# A helical minibinder against an S4 domain protein

The target is an RNA-binding S4 domain-containing protein from a candidate division Zixibacteria bacterium, possibly a single domain of it.

Target sequence: MRIDDYLSTVFLIKRRTVAKDWIQAGKVRLNGGRTKPGHDVNAGDLIEIYYKNHKLKVEVLEVPGKSIPKAQAENYYKPIEDLEV

Starting binder, 93 residues: QQHQQRLNVSARTKRTIRRAIREIAALVEAGELEAAEAAARRYVDEMMDEDDAGHELAVKARVLRQRYSSEESRERYFRLLIPLLRDALRRSQ

In silico complex, binder last:
């Protein structure tokens, strides 16, 4: 699954188009480096997200095969770090 | 030194935050912690679909729930969640 699709599918970023824009702007890191919207995500990957007022780092637990309910989103990632910025 | 940013929050999302604070705090004060947790989950899911500030706040609240998910940590969760919501509302005004 593409990282732009993953981030929206697990509700870490509101919409796929917003995820693409943030990745292109450098607000999303994959395994410590810059990435592209079309880059595939795998279990064990580390994703850093720079929100307006905080930074979140998550480990990918599972890549969804399809859309998921909001209540299940937390099964797909594990928070590593959540800092105010 | 920290400069606290104001949040650009819609009127709808401000109403959602106010309702969440009022209901969750009342249930916690009444000792109704299971009901308070169910209410918190419902408000977080609602904010997930709102404006960008509401969505970001919902992500923070979900991460907080993941860190304090045990029955033993439930009171700690609310001690952190309620100020988180109040701070977001205060910064939006």
């Amino acid at each position: 699954m593409r990282i732009d699709d993953y981030l929206s599918t697990v509700f870490l970023i509101k919409r796929r188009t917003v995820a693409k824009d943030w990745i292109q702007a450098g607000k999303v890191r994959l395994n410590g480096g810059r990435t592209k919207p079309g880059h595939d995500v795998n279990a064990g990957d580390l994703i850093e997200i720079y929100y307006k007022n905080h930074k979140l780092k998550v480990e990918v637990l599972e890549v969804p095969g399809k859309s998921i309910p909001k209540a299940q989103a937390e099964n797909y990632y594990k928070p590593i770090e959540d800092l105010e910025v | 030194q920290q400069h606290q940013q104001r949040l650009n929050v819609s009127a709808r999302t401000k109403r959602t935050i106010r309702r969440a604070i009022r209901e969750i705090a009342a249930l916690v004060e009444a000792g109704e912690l299971e009901a308070a947790e169910a209410a918190a989950r419902r408000y977080v899911d609602e904010m997930m679909d709102e404006d960008d500030a509401g969505h970001e706040l919902a992500v923070k609240a979900r991460v907080l729930r993941q860190r304090y998910s045990s029955e033993e940590s439930r009171e700690r969760y609310f001690r952190l969640l309620i100020p988180l919501l109040r701070d977001a509302l205060r910064r939006s005004q």

The site comprises three regions of the target: a loop from F11 to R15, a strand-and-turn surface around Y51 and H54, and a stretch from the helical K70 to E84. The binder meets them with its second and third helices and the loop between. All structures here are computed, and the effect of each substitution is inferred from those predictions rather than measured. Each variant is compared with the template, the best design up to that point.

## The second helix and the loop-binding face

D45E is predicted to be neutral, and the template is unchanged. Binder D45 packs against target K70 from the second helix, and glutamate does the same. The extra methylene preserves the charge and finds no new partner.

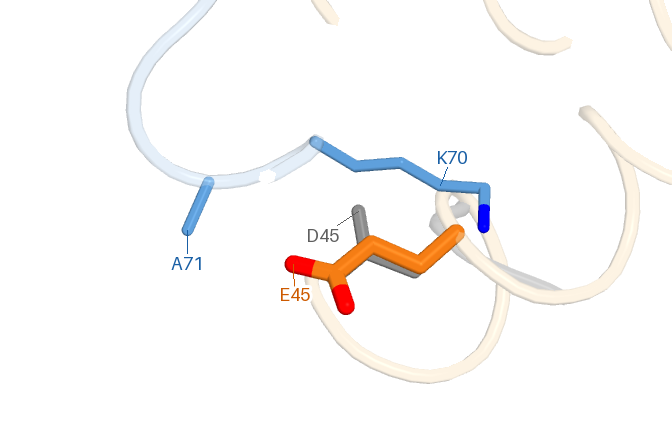
D45E beside target K70 and A71, with the old side chain in gray, the new one in orange and target residues in blue. Here and below, any dashes link polar atoms that lie close in one sampled model; only those that persist from model to model count as bonds in the text.

With H55I/V63I/R65H, predicted affinity falls sharply, and the variant is discarded. All three positions lie on the third helix. In the template, H55 hydrogen-bonds to the backbone of target F11 and packs on I13 and K14, V63 rests against target L56, P79 and D82, and R65 forms a salt bridge with target E74. Isoleucine cannot supply the hydrogen bond, and histidine is a short, mostly uncharged substitute for arginine. The variant has no reliable modelled pose, however, and the blame cannot be apportioned.

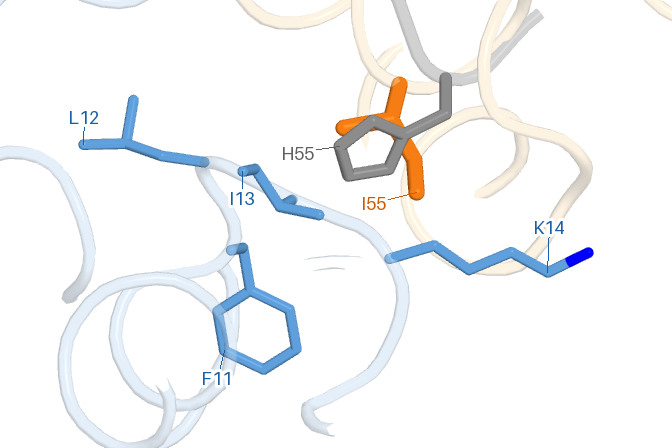
H55I with target F11, L12, I13 and K14.

D51W also ranks far lower and is dropped. Binder D51, in the loop between the helices, only grazes target K14, so lost contacts hardly explain why the complex can no longer be placed with confidence. A bulky indole may disturb the loop, or the acid may be useful near a basic part of the target.

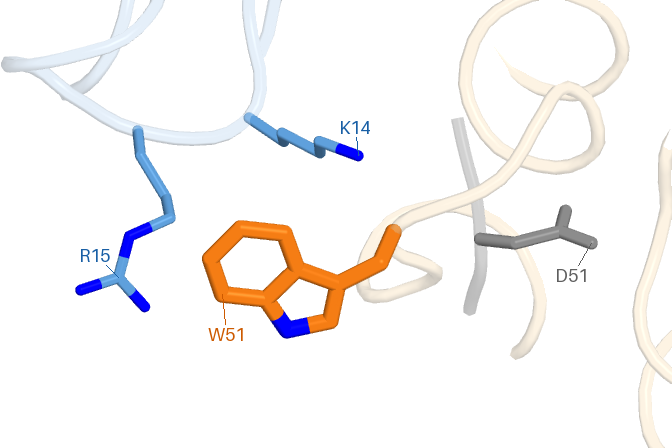
D51W near target K14 and R15.

D45F/D52E/R67K is predicted to be beneficial and becomes the template. Binder F45 packs on target A71 as well as K70. At the start of the third helix, D52 scarcely reaches target K14, whereas the longer E52 packs against it and forms a salt bridge with R15. K67 gives up the marginal contacts of R67 with target P79 through D82. Elsewhere, binder R62 shifts its hydrogen bond from the backbone of target K70 to that of F11, and binder Q5 meets target K52. The new ion pair is a plausible source of the gain, although this variant cannot separate the substitutions.

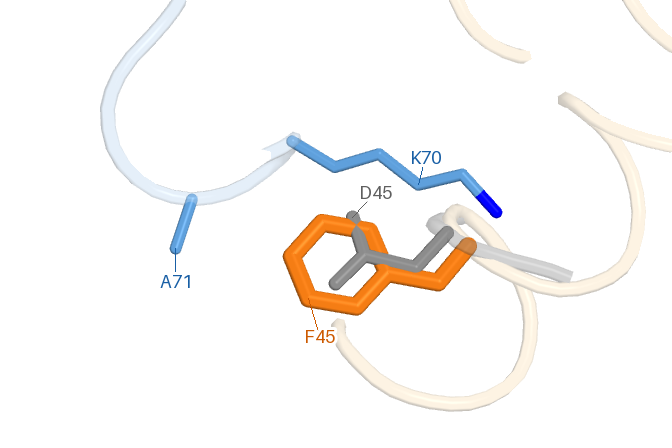
D45F against target K70 and A71.

## The surface around target Y77 and P79

Predicted affinity rises with R41Q/Q66M, and both substitutions are carried forward. Binder R41, on the second helix, only brushes target A71, and Q41 has no persistent partner. On the third helix, Q66 packs on target E74 and P79 and hydrogen-bonds to the backbone of Y77. M66 trades that bond for packing on Y77 itself, while R62 returns to the backbone of target K70. A flexible, nonpolar side chain should suit a surface of tyrosine and proline rings, but a contribution from Q41 cannot be excluded.

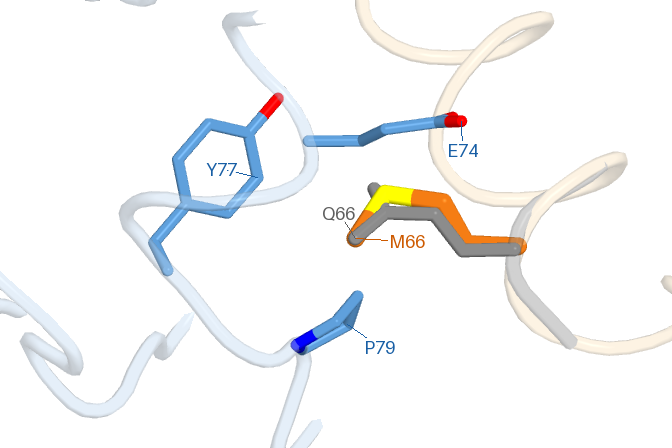
Q66M among target E74, Y77 and P79.

## The basic loop and the margins of the site

E50D/H55N ranks lower and is not kept. Binder E50, a loop residue, hydrogen-bonds through its backbone to target K14, while D50 is left with only a glancing contact. N55 still packs on target I13 and K14, but it loses L12 and bonds to the backbone of K14 in place of F11. New contacts, including binder E52 against target W22, evidently do not compensate. Either substitution could be responsible for the decline.

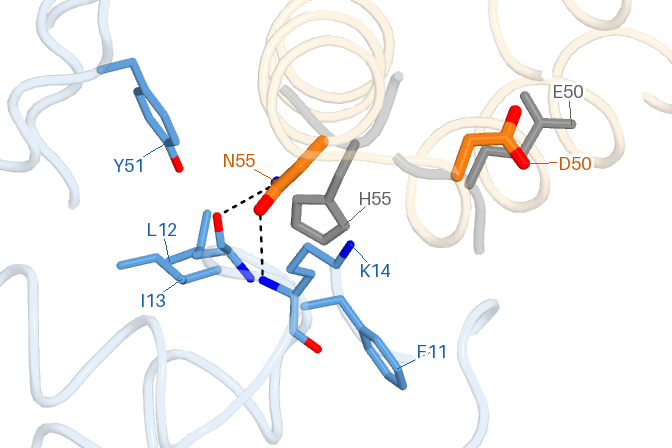
H55N and E50D with target F11, L12, I13, K14 and Y51.

The reversion F45D leaves predicted affinity about the same, so the template retains F45. Aspartate keeps the packing on target K70 and loses A71, and binder E56 loses its hydrogen bond to the backbone of target N53. The ring appears dispensable here, which suggests that the earlier gain owes more to D52E or R67K.

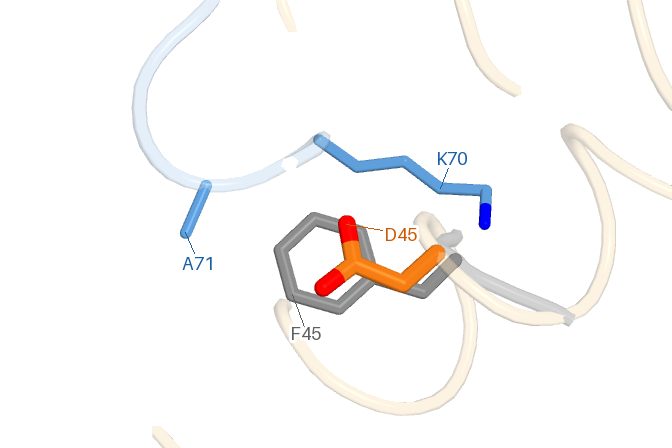
F45D beside target K70 and A71.

L7I/R91K is predicted to be neutral and is not adopted. Binder L7, in a loop near the N terminus, and R91, on the fourth helix, each lie just within reach of target N53. Neither replacement holds a stable contact, as is reasonable for conservative changes at the rim of an interface.

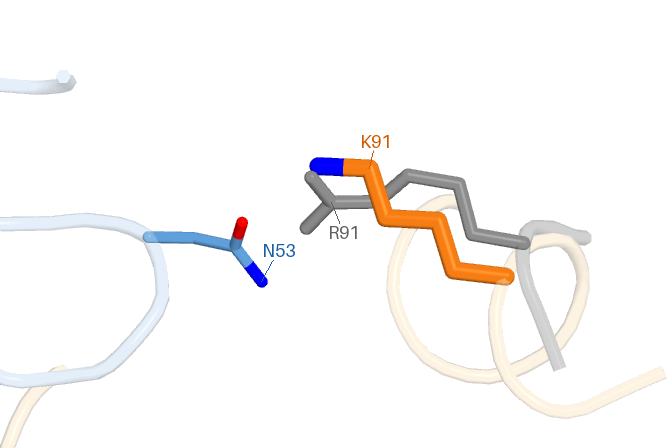
R91K near target N53.

## The third helix across target Y51 and H54

E50K/V59P is predicted to be strongly deleterious and is rejected; no dependable pose emerges. In the template, binder V59 packs on target L12 and Y51 from within the third helix. Proline lacks the amide hydrogen needed for helical hydrogen bonding and may distort this main binding element. E50K also reverses a charge next to target K14, so both substitutions are plausible causes.

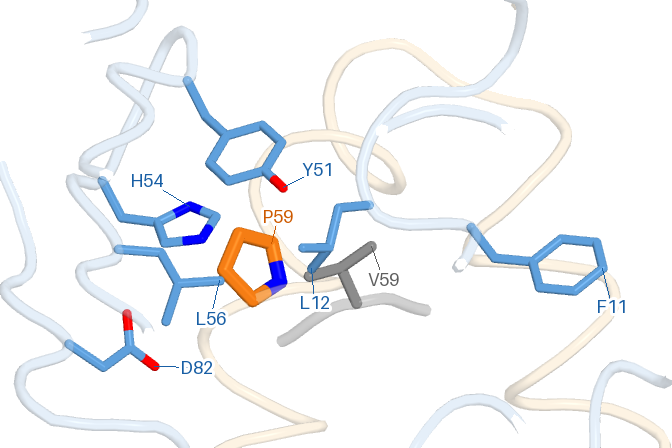
V59P, with the variant laid onto the earlier design's pose, among target F11, L12, Y51, H54, L56 and D82.

Predicted affinity falls with E56L, and glutamate stays. Binder E56 packs on target Y51 and H54 and hydrogen-bonds to H54 and the backbone of N53. Leucine retains only the packing on Y51. This edge of the site seems to prefer a polar tip that can engage the turn, and added hydrophobicity does not replace it.

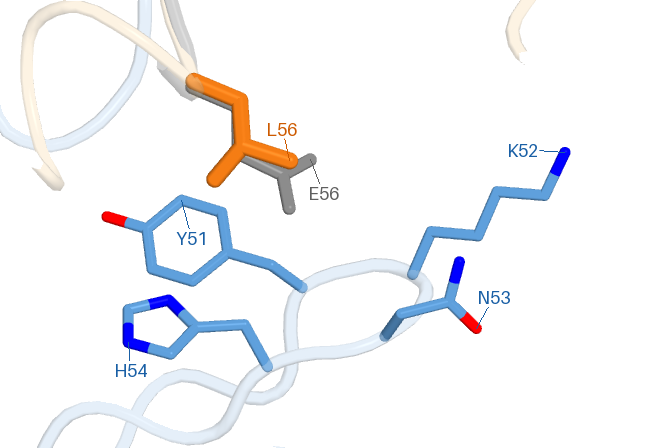
E56L with target Y51, K52, N53 and H54.

R91M ranks level with the template, which stands. Methionine removes both the charge and the faint contact of binder R91 with target N53. Since lysine is also tolerated, this position appears to contribute little to recognition.

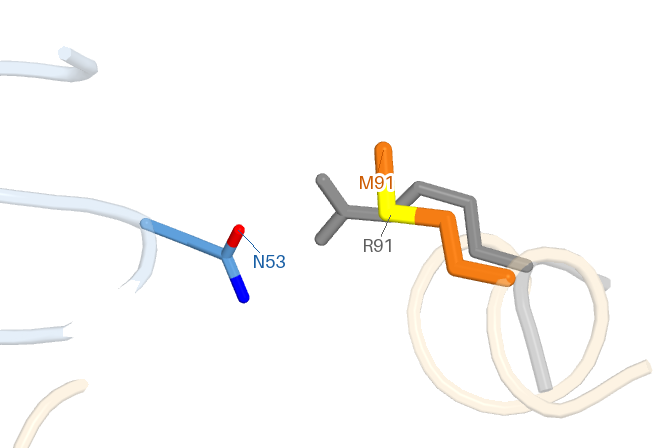
R91M near target N53.

## The target's F11 to R15 loop and its neighbors

H55F ranks higher and becomes the template. Binder H55 packs on target L12, I13 and K14 and hydrogen-bonds to the backbone of F11. Phenylalanine forfeits the bond but packs against that whole run, F11 included. The larger, nonpolar ring probably complements the hydrophobic side chains and the aliphatic stem of K14 better.

The surroundings adjust too. Binder E52 pairs with target R15, R62 bonds to the backbone of target F11, and M48 replaces D49 in a backbone hydrogen bond to target K14. Binder E56 loses its hydrogen bonds to target N53 and H54, so these are not indispensable in this setting.

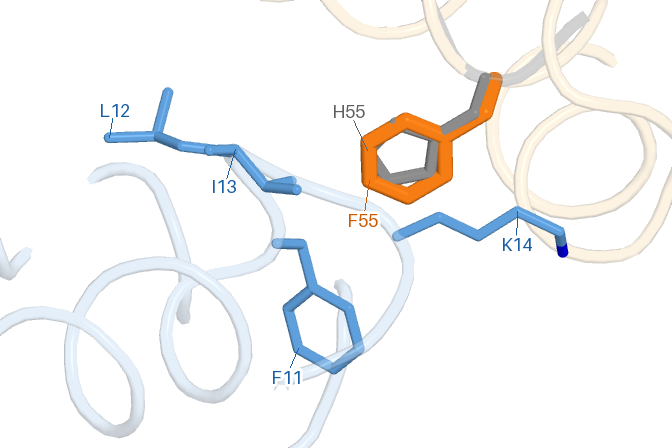
H55F against target F11, L12, I13 and K14.

D51P is predicted to be deleterious and is set aside. The slight contact of binder D51 with target K14 disappears, while binder F45 and R62 gain contacts with target K70 and E74, respectively. These changes do not explain the result. Both proline and tryptophan fare worse than aspartate, consistent with a role for it in loop shape or local charge.

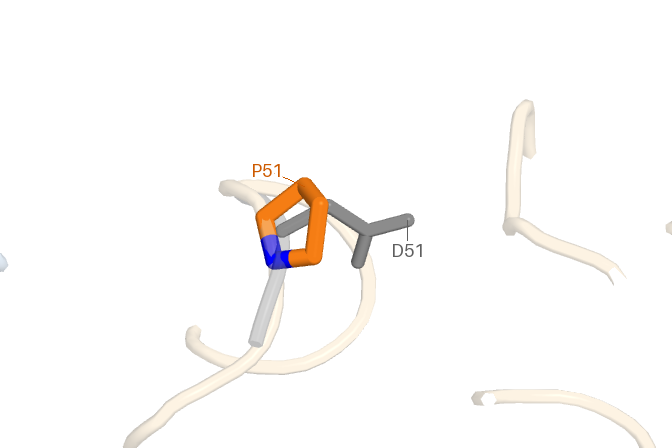
D51P, with no target residue close enough to be drawn.

For Q41L/F55S, predicted affinity drops steeply, and the template is retained. Binder position 41 has no lasting target contact with either side chain. S55 keeps only target K14, abandoning F11, L12 and I13, and binder R62 also stops packing on F11. Serine is probably too small to cover this patch, making F55S the likelier cause, although it is not tested alone.

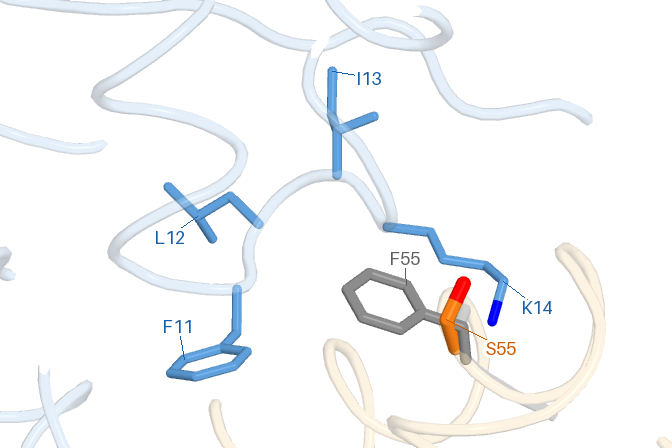
F55S with target F11, L12, I13 and K14.

F55M/K60Y/R62V ranks much lower and is not carried forward. It alters three well-connected residues of the third helix. Besides the F55 ring, the template has K60, which packs on target H54 and forms a salt bridge with E84, and R62, which engages target F11 and hydrogen-bonds to Y77. Tyrosine lacks the charge for that bridge, and a valine side chain cannot hydrogen-bond. The modelled pose is too uncertain to show which loss matters most.

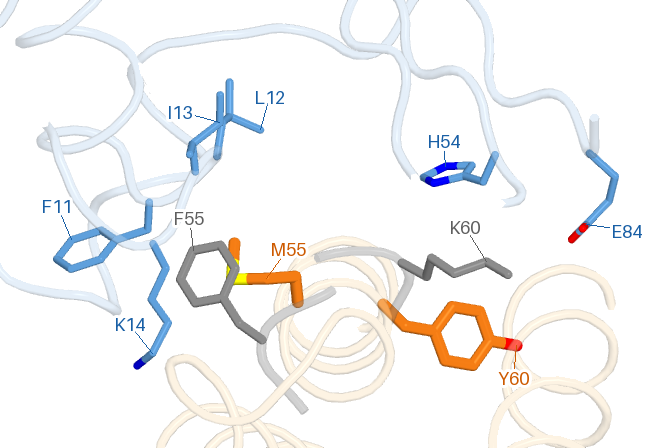
F55M and K60Y, with the variant laid onto the earlier design's pose, beside target F11, L12, I13, K14, H54 and E84.

F45Q/E52G lowers predicted affinity, leaving the template in place. Binder Q45 preserves the packing on target K70 and A71, whereas G52 loses both the packing on target K14 and the salt bridge with R15. Binder D51 takes over the pairing with R15, but M48 and R62 lose contacts with target F11. Given the tolerance at position 45, E52G is the more probable cause, and glycine may also weaken the start of the helix.

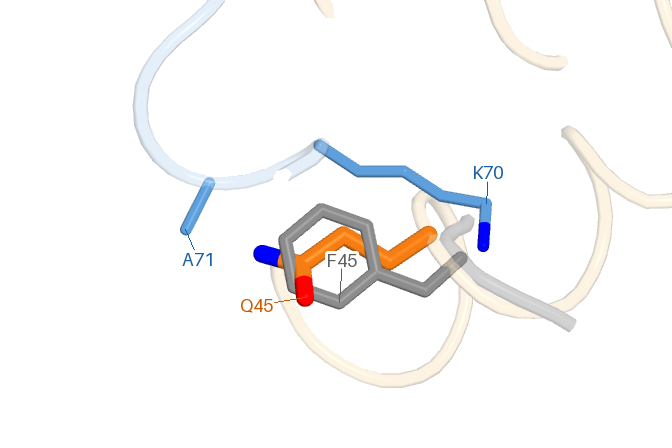
F45Q beside target K70 and A71.

## What the target asks of a binder

The best design carries R41Q/D45F/D52E/H55F/Q66M/R67K. It ranks far above the starting binder, and its interface is predicted with confidence.

Final sequence: QQHQQRLNVSARTKRTIRRAIREIAALVEAGELEAAEAAAQRYVFEMMDEDEAGFELAVKARVLRMKYSSEESRERYFRLLIPLLRDALRRSQ

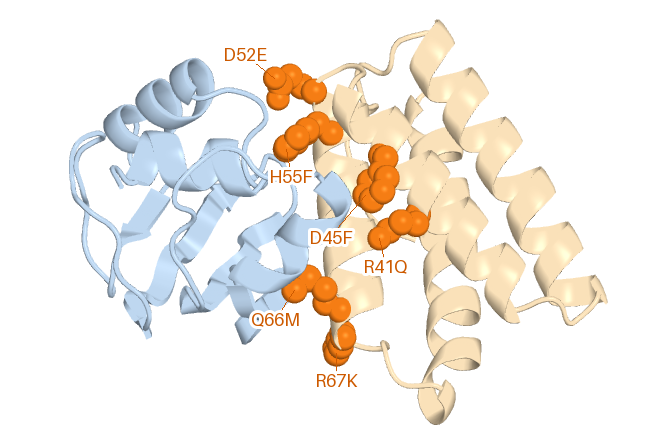
The final complex, with the target in pale blue, the binder in pale orange and side chains that differ from the start as orange spheres.

The predictions favor a binder whose third helix carries most of the interface. The clearest preference is a nonpolar aromatic ring at binder position 55, covering target F11 through K14. With less direct support, they favor a long acid at 52 to reach target R15 and methionine at 66 against target Y77 and P79. Glutamate at 56 and aspartate at 51 outperform the replacements tried.

The modelled interface also uses binder M48, V59 and V63 for nonpolar packing, R62 for hydrogen bonds, and D49, K60 and R65 for salt bridges with target K70, E84 and E74, respectively. None of these is varied alone. Binder positions 45 and 91 appear permissive. The predictions argue against small polar residues at 55, tryptophan or proline at 51, proline or glycine in the binding helix, and removal of the charges that pair with the target, though several of these warnings rest on combined substitutions.